# Nanobody mutations at a loop-rich site on a Macrococcus DUF2483 protein

A site built largely from loops poses an awkward chemical problem. Aromatic rings lie among charged side chains and exposed peptide groups, so a binder must cover nonpolar surface while replacing the hydrogen bonds that polar groups make with water. The target here, a DUF2483 domain-containing protein from Macrococcus, presented such a surface to a nanobody (VHH).

Target sequence: MAEKVSYYFSLKNSTLPLFVSQYTPNGALYTTDELKAKQYKGFEKGELQPPLETHNIHKLTETTTYKREKVEGLDNE

Starting nanobody: QVQLQESGGGLVQPGGSLRLSCAASGTTSGLLFMGWYRQAPGKERELVASIHFGDDTDYAESVEGRFTISRDNVKNTLYLQMNSLKPEDTAMYYCRDAYYDSWGQGTQVTVSS

All structures and effects on binding described here were computed, and none was measured. Residues are numbered sequentially along each chain, without an antibody numbering scheme. Each round mutated the current lead, initially the starting nanobody, which could not be placed reliably on the target.

## Round 1: G54D

The mutation G54D, in the binder's CDR2 loop, weakened predicted binding. It exchanged flexible glycine for a short acidic side chain, but neither design had a dependable pose from which to explain the loss. The starting design remained the current lead.

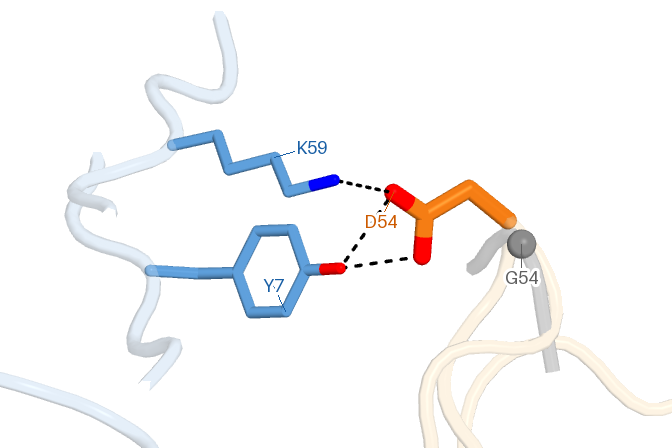
G54D near target Tyr7 and Lys59, with the old residue in gray, the new one in orange and target residues in blue. Dashes in these pictures mark polar contacts in a single prediction; the text follows the consensus of the predictions, so the two can differ.

## Round 2: F33W and D56E

With F33W in CDR1 and D56E in CDR2, predicted binding was weaker. Both mutations enlarged a side chain while preserving its character, aromatic in one case and acidic in the other. The pose stayed uncertain and their effects could not be separated. Neither was kept.

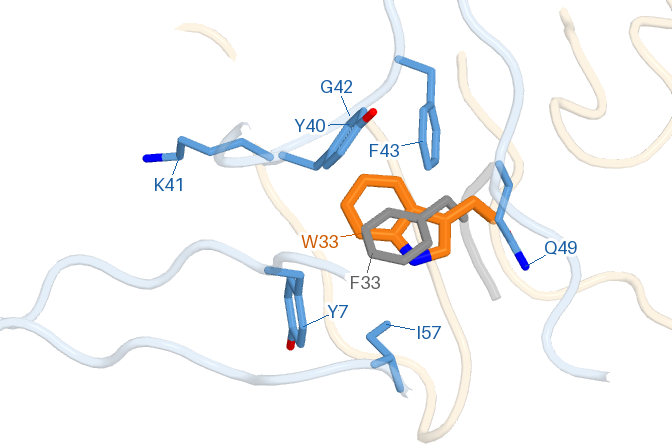
F33W among target residues including Tyr7, Gly42, Phe43 and Gln49.

## Round 3: L32I

L32I in CDR1 left predicted binding about the same. The new isoleucine rested against target Leu52, a reasonable pairing of aliphatic groups, although the original leucine had no reliable contacts for comparison. The current lead was unchanged.

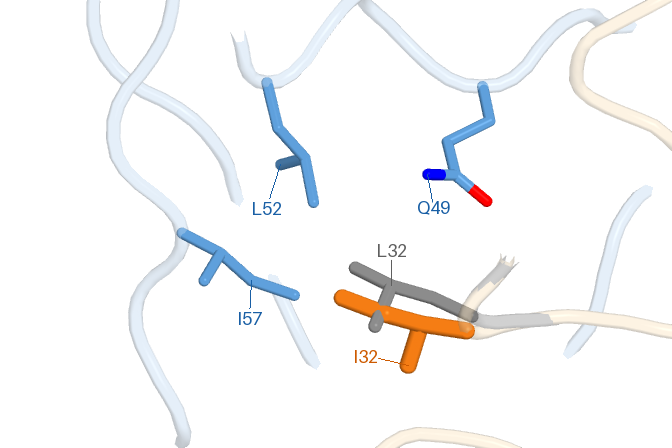
L32I with target Gln49, Leu52 and Ile57.

## Round 4: G30R and G54D

Combining G30R in CDR1 with G54D in CDR2 gave weaker predicted binding. Two glycines became charged residues, which could have altered both loop flexibility and electrostatics. With no trustworthy pose, the cause remained open, and the pair was discarded.

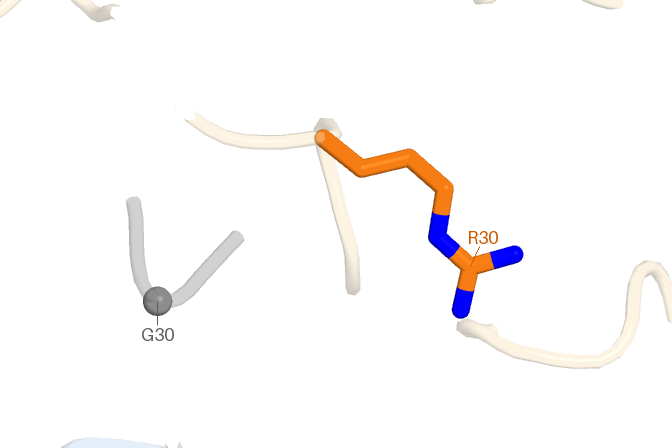
G30R, with the old binder superimposed on the new pose and no target residue near enough to draw.

## Round 5: F33H

F33H in CDR1 made predicted binding weaker and was not retained. Histidine offers a smaller, more polar ring than phenylalanine, so lost hydrophobic surface may have mattered, but no contacts could be assigned to either residue.

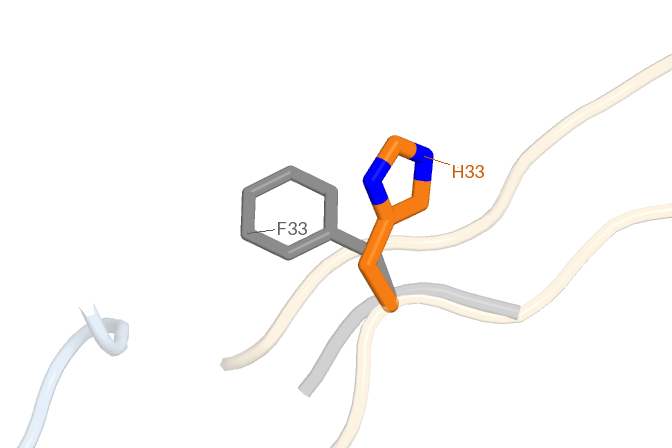
F33H, with the old binder overlaid on the new pose and no target residue within drawing range.

## Round 6: L32W

After L32W in CDR1, predicted binding was essentially unchanged. The nanobody still lacked a settled position, so this apparent tolerance of a bulky indole said little about the room available in a formed interface. Binder Leu32 stayed.

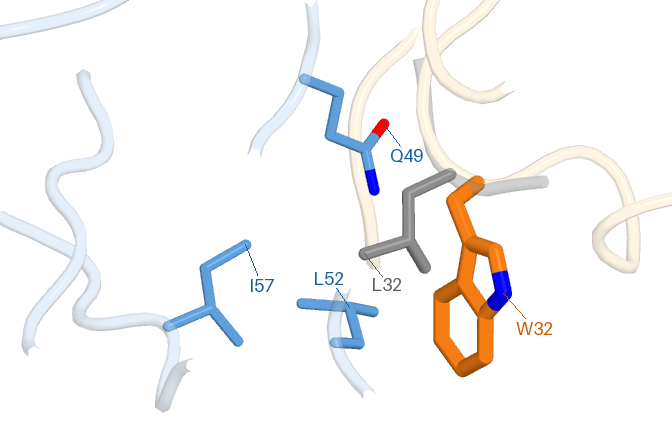
L32W alongside target Gln49, Leu52 and Ile57.

## Round 7: H52D

The CDR2 mutation H52D led to weaker predicted binding. It replaced a ring with a small carboxylate, a group that is costly to remove from water. The uncertain poses offered no structural explanation, and the starting design continued as the current lead.

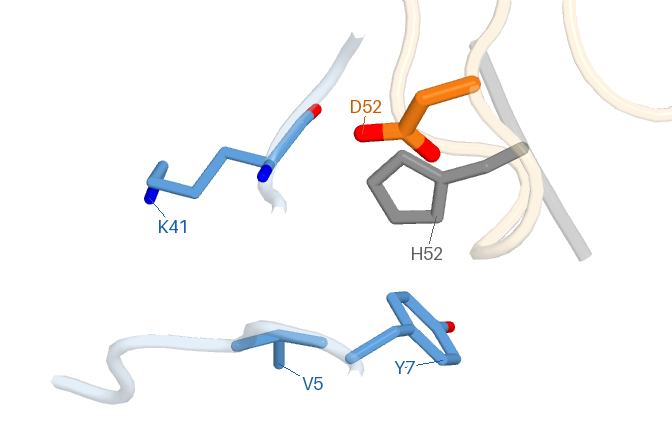
H52D with target Val5, Tyr7 and Lys41.

## Round 8: F33M and Y99Q

F33M in CDR1 and Y99Q in CDR3 together weakened predicted binding. Each traded a rigid aromatic ring for a flexible chain. Neither could be blamed individually, and the complex remained poorly defined. Both were dropped.

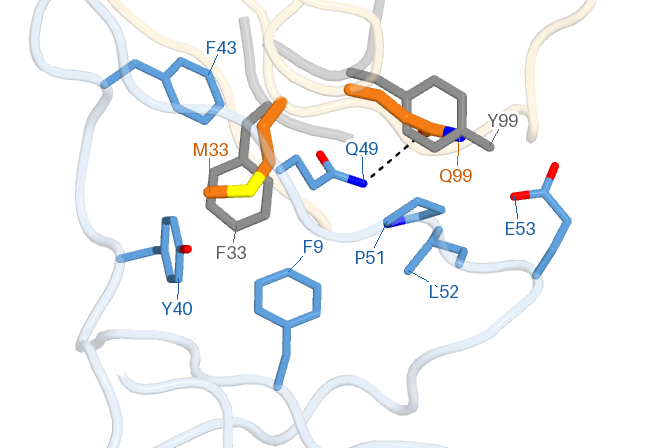
F33M and Y99Q among target residues including Phe9, Phe43, Gln49, Pro51 and Glu53.

## Round 9: H52W and D56E

With H52W and D56E, both in CDR2, predicted binding was far stronger. The nanobody now adopted a well-defined pose. Its Trp52 lay against target Tyr7 and the loop stretch of Tyr40, Lys41, Gly42 and Phe43, and hydrogen-bonded to the backbone of Lys41. Binder Glu56 contacted target Tyr7 and formed a salt bridge with target Lys59.

An indole combines a broad nonpolar face with a hydrogen-bond donor, which plausibly suited this patch of rings and exposed backbone. Glutamate also reaches farther than aspartate. This round could not divide the credit between them, and the double mutant became the current lead.

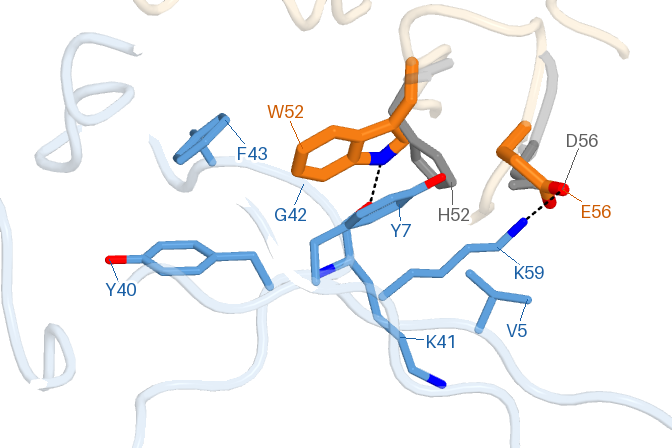
H52W and D56E with target Val5, Tyr7, Tyr40 to Phe43, and Lys59.

## Round 10: F33I

F33I in CDR1 made predicted binding far weaker. Binder Phe33 had covered target Gly42 and Phe43, whereas the isoleucine variant could not be positioned reliably. Glycine leaves the backbone accessible to a flat ring, and a shorter, branched side chain probably matched that surface poorly. The current lead kept Phe33.

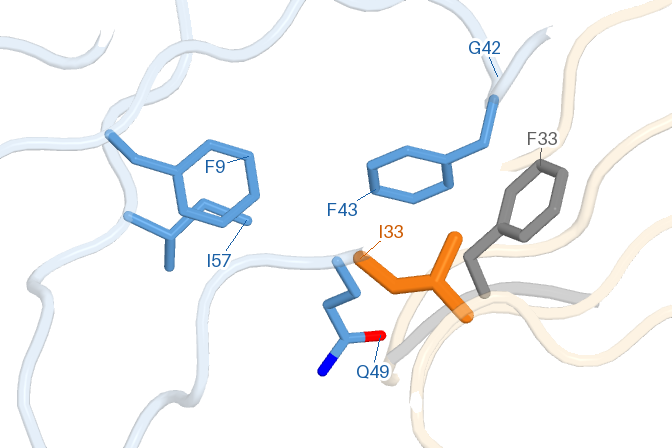
F33I with target Phe9, Gly42, Phe43, Gln49 and Ile57.

## Round 11: W52D and D58E

The CDR2 pair W52D and D58E sharply weakened predicted binding and was rejected. Beforehand, binder Trp52 had spanned target Tyr7 and the Tyr40 to Phe43 loop, while binder Asp58 leaned on target Lys41. Afterward, no dependable pose remained. Loss of the indole's packing and hydrogen bond was a likely cause, though a contribution from D58E could not be excluded.

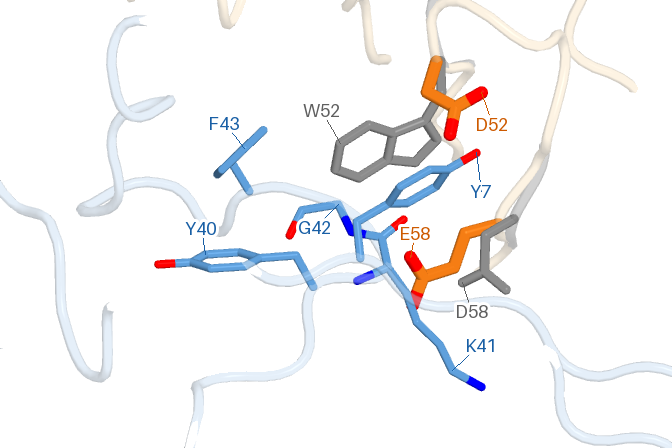
W52D and D58E superimposed on the earlier design's pose, with target Tyr7 and Tyr40 to Phe43.

## Round 12: L32F

When L32F was introduced into CDR1, predicted binding became much weaker. Binder Leu32 had fitted against target Phe9, Gln49 and Ile57, with its backbone hydrogen-bonded to Gln49, and the variant lost this defined arrangement. A rigid ring may have been too bulky here, a constraint that need not have applied when tryptophan was tried in the unsettled starting design. Leucine was retained.

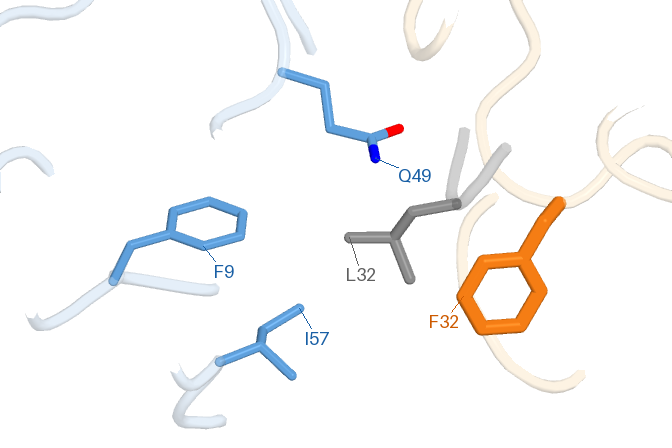
L32F overlaid on the earlier design's pose, with target Phe9, Gln49 and Ile57.

## Round 13: L31V

L31V in CDR1 strengthened predicted binding. Both leucine and valine only grazed target Gln49, so their direct contacts did not explain the gain. Elsewhere, binder Phe53 gained contact with target Ile57, suggesting that the smaller residue may have let the loops settle differently. This variant became the current lead.

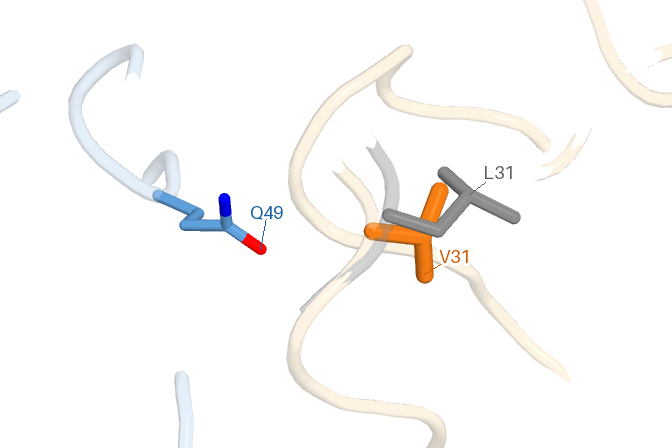
L31V beside target Gln49.

## Round 14: W52H

Restoring the original CDR2 histidine through W52H gave far weaker predicted binding. Binder His52 touched and hydrogen-bonded to target Tyr7, but lacked tryptophan's contacts with target Tyr40 to Phe43, including the bond to the Lys41 backbone.

The surrounding interface also shifted. Binder Phe33 left target Gly42, gaining contact with target Tyr7 and a backbone hydrogen bond to target Gln49. Binder Leu32 lost target Phe9, and the salt bridge from binder Glu44 to target Lys45 disappeared. This single mutation isolated the importance of Trp52, which appeared to hold the nanobody in register and was kept.

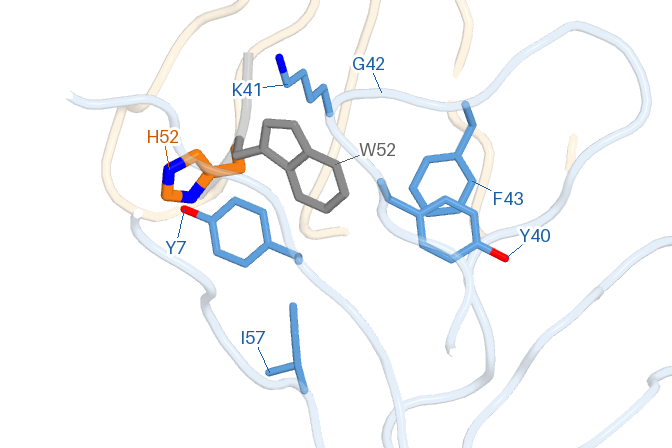
W52H with target Tyr7, Tyr40 to Phe43, and Ile57.

## Round 15: A98K

A98K in CDR3 greatly weakened predicted binding. Binder Ala98 had sat against target Phe43 and shared a backbone-to-backbone hydrogen bond with target Gln49, while the lysine variant had no reliable placement. Such a close approach of main chains probably left little room for a long, charged side chain. Alanine stayed.

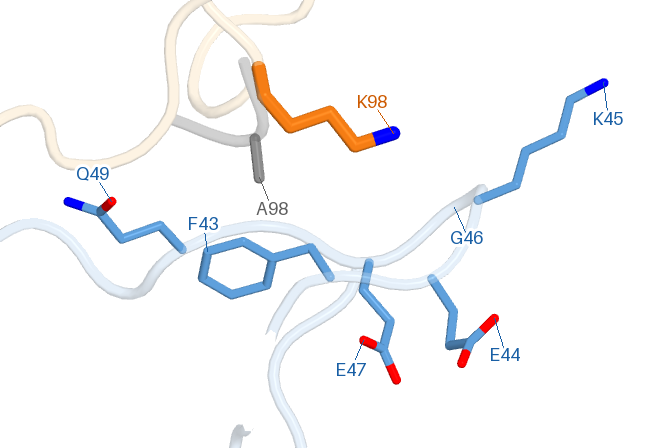
A98K with target Phe43 to Glu47, and Gln49.

## Round 16: E56P

Predicted binding was weaker with E56P in CDR2. Binder Glu56 had contacted target Val5, hydrogen-bonded to target Tyr7 and paired with the charge of target Lys59. Proline merely brushed Val5 and Tyr7, and binder Leu32 lost contact with target Phe9. Removal of the carboxylate was the simplest explanation, although proline's constrained backbone may have contributed. The mutation was discarded.

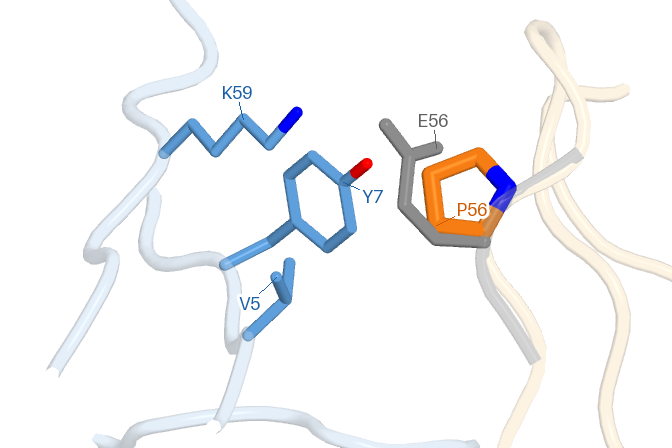
E56P with target Val5, Tyr7 and Lys59.

## Round 17: W52G and E56D

Together, W52G and E56D in CDR2 left predicted binding far weaker. Binder Gly52 made no persistent contact in place of the indole, whereas binder Asp56 preserved the hydrogen bond to target Tyr7 and the salt bridge with target Lys59. Binder Phe33 picked up target Tyr7 and Gln49, while binder Leu32 lost its packing against target Phe9, Gln49 and Leu52.

Because the shorter acid kept its polar partners, the missing tryptophan seemed the likelier cause, consistent with round 14. Neither mutation was carried forward.

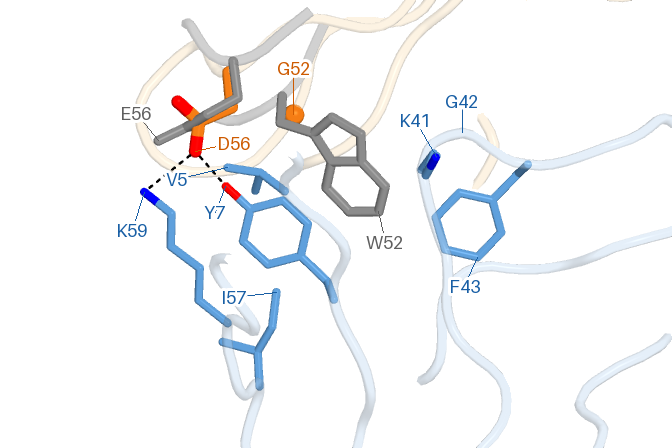
W52G and E56D among target residues including Tyr7, Lys41, Phe43 and Lys59.

## Round 18: G54D

G54D in CDR2, now made in the current lead, produced stronger predicted binding. Binder Gly54 had made no lasting contact, but aspartate formed a salt bridge with target Lys59 and a hydrogen bond to target Tyr7. Binder Glu56 exchanged its own hydrogen bond to Tyr7 for packing against it, and binder Trp52 lost contact with target Gly42.

The same mutation had weakened predicted binding in round 1. The carboxylate probably helped only once the rest of the interface held it beside suitable partners. The variant became the current lead.

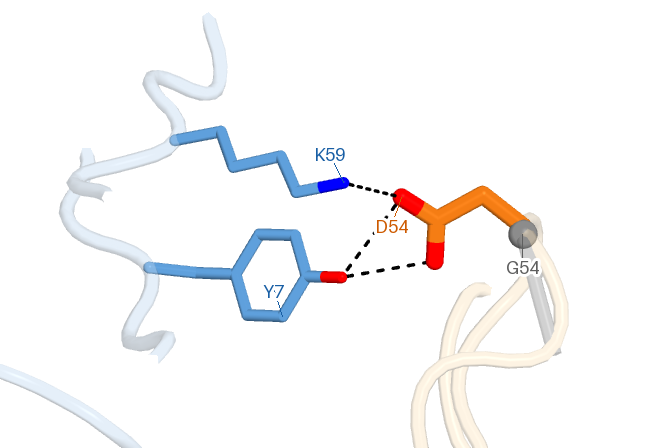
G54D with target Tyr7 and Lys59.

## Round 19: F33W

F33W in CDR1 made no appreciable difference to predicted binding. Tryptophan covered target Gly42 and Phe43 as phenylalanine had, supporting the idea that this position suited a large, flat hydrophobic ring. However, binder Ser50 and Arg96 lost their hydrogen bonds to the backbones of target Lys41 and Phe43, respectively, perhaps offsetting any benefit of the larger surface. Phe33 was retained.

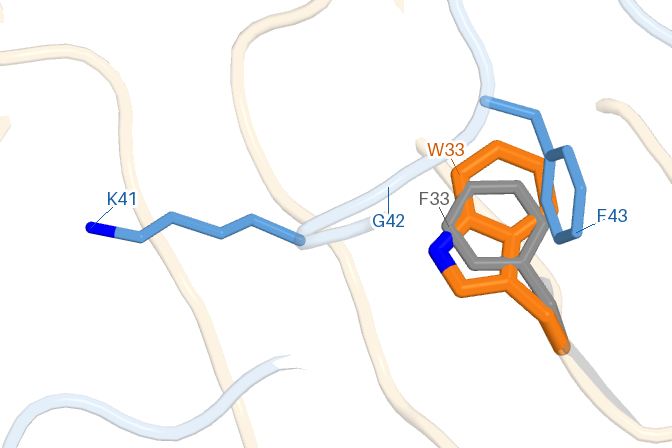
F33W with target Lys41, Gly42 and Phe43.

## The design carrying L31V, H52W, G54D and D56E

The best design overall came from round 18. It had a confidently modelled interface and far stronger predicted binding than the starting nanobody.

Final sequence: QVQLQESGGGLVQPGGSLRLSCAASGTTSGVLFMGWYRQAPGKERELVASIWFDDETDYAESVEGRFTISRDNVKNTLYLQMNSLKPEDTAMYYCRDAYYDSWGQGTQVTVSS

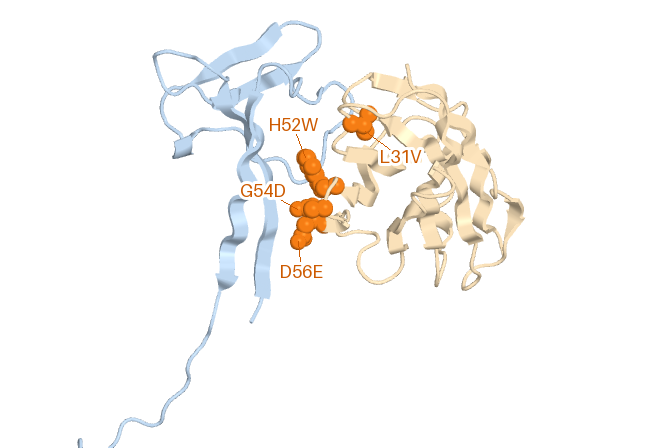
The whole final complex, with the target in pale blue, the binder in pale orange and side chains that differ from the start as orange spheres.

## What the predictions favored

The clearest preference was for tryptophan at binder position 52, bridging target Tyr7 and the Tyr40 to Phe43 loop while bonding to its backbone. Beside it, the predictions favored acidic residues at binder positions 54 and 56, both paired with target Lys59. Aspartate at 54 helped only in an established pose, and glutamate at 56 was never compared with aspartate in isolation.

In CDR1, they favored valine over leucine at 31, leucine at 32 against target Phe9, Gln49 and Leu52, and phenylalanine or tryptophan at 33 over target Gly42 and Phe43. In CDR3, a small alanine at 98 suited the close approach to target Gln49.

Other modelled contacts were not tested individually. Binder Arg96 hydrogen-bonded to the backbone of target Phe43, Glu44 and Glu47, and binder Tyr99 met target Gln49, Pro51 and Glu53. The binder's framework also took part, with Tyr37 bonding to the backbone of target Phe43, and its Glu44 and Trp103 engaging target Lys45.

The predictions disfavored smaller residues at binder position 52, isoleucine or histidine at 33, phenylalanine at 32, proline at 56 and lysine at 98. Overall, they favored broad aromatic faces against the target's loop, compact side chains where the chains drew close, and carboxylates within reach of target Lys59.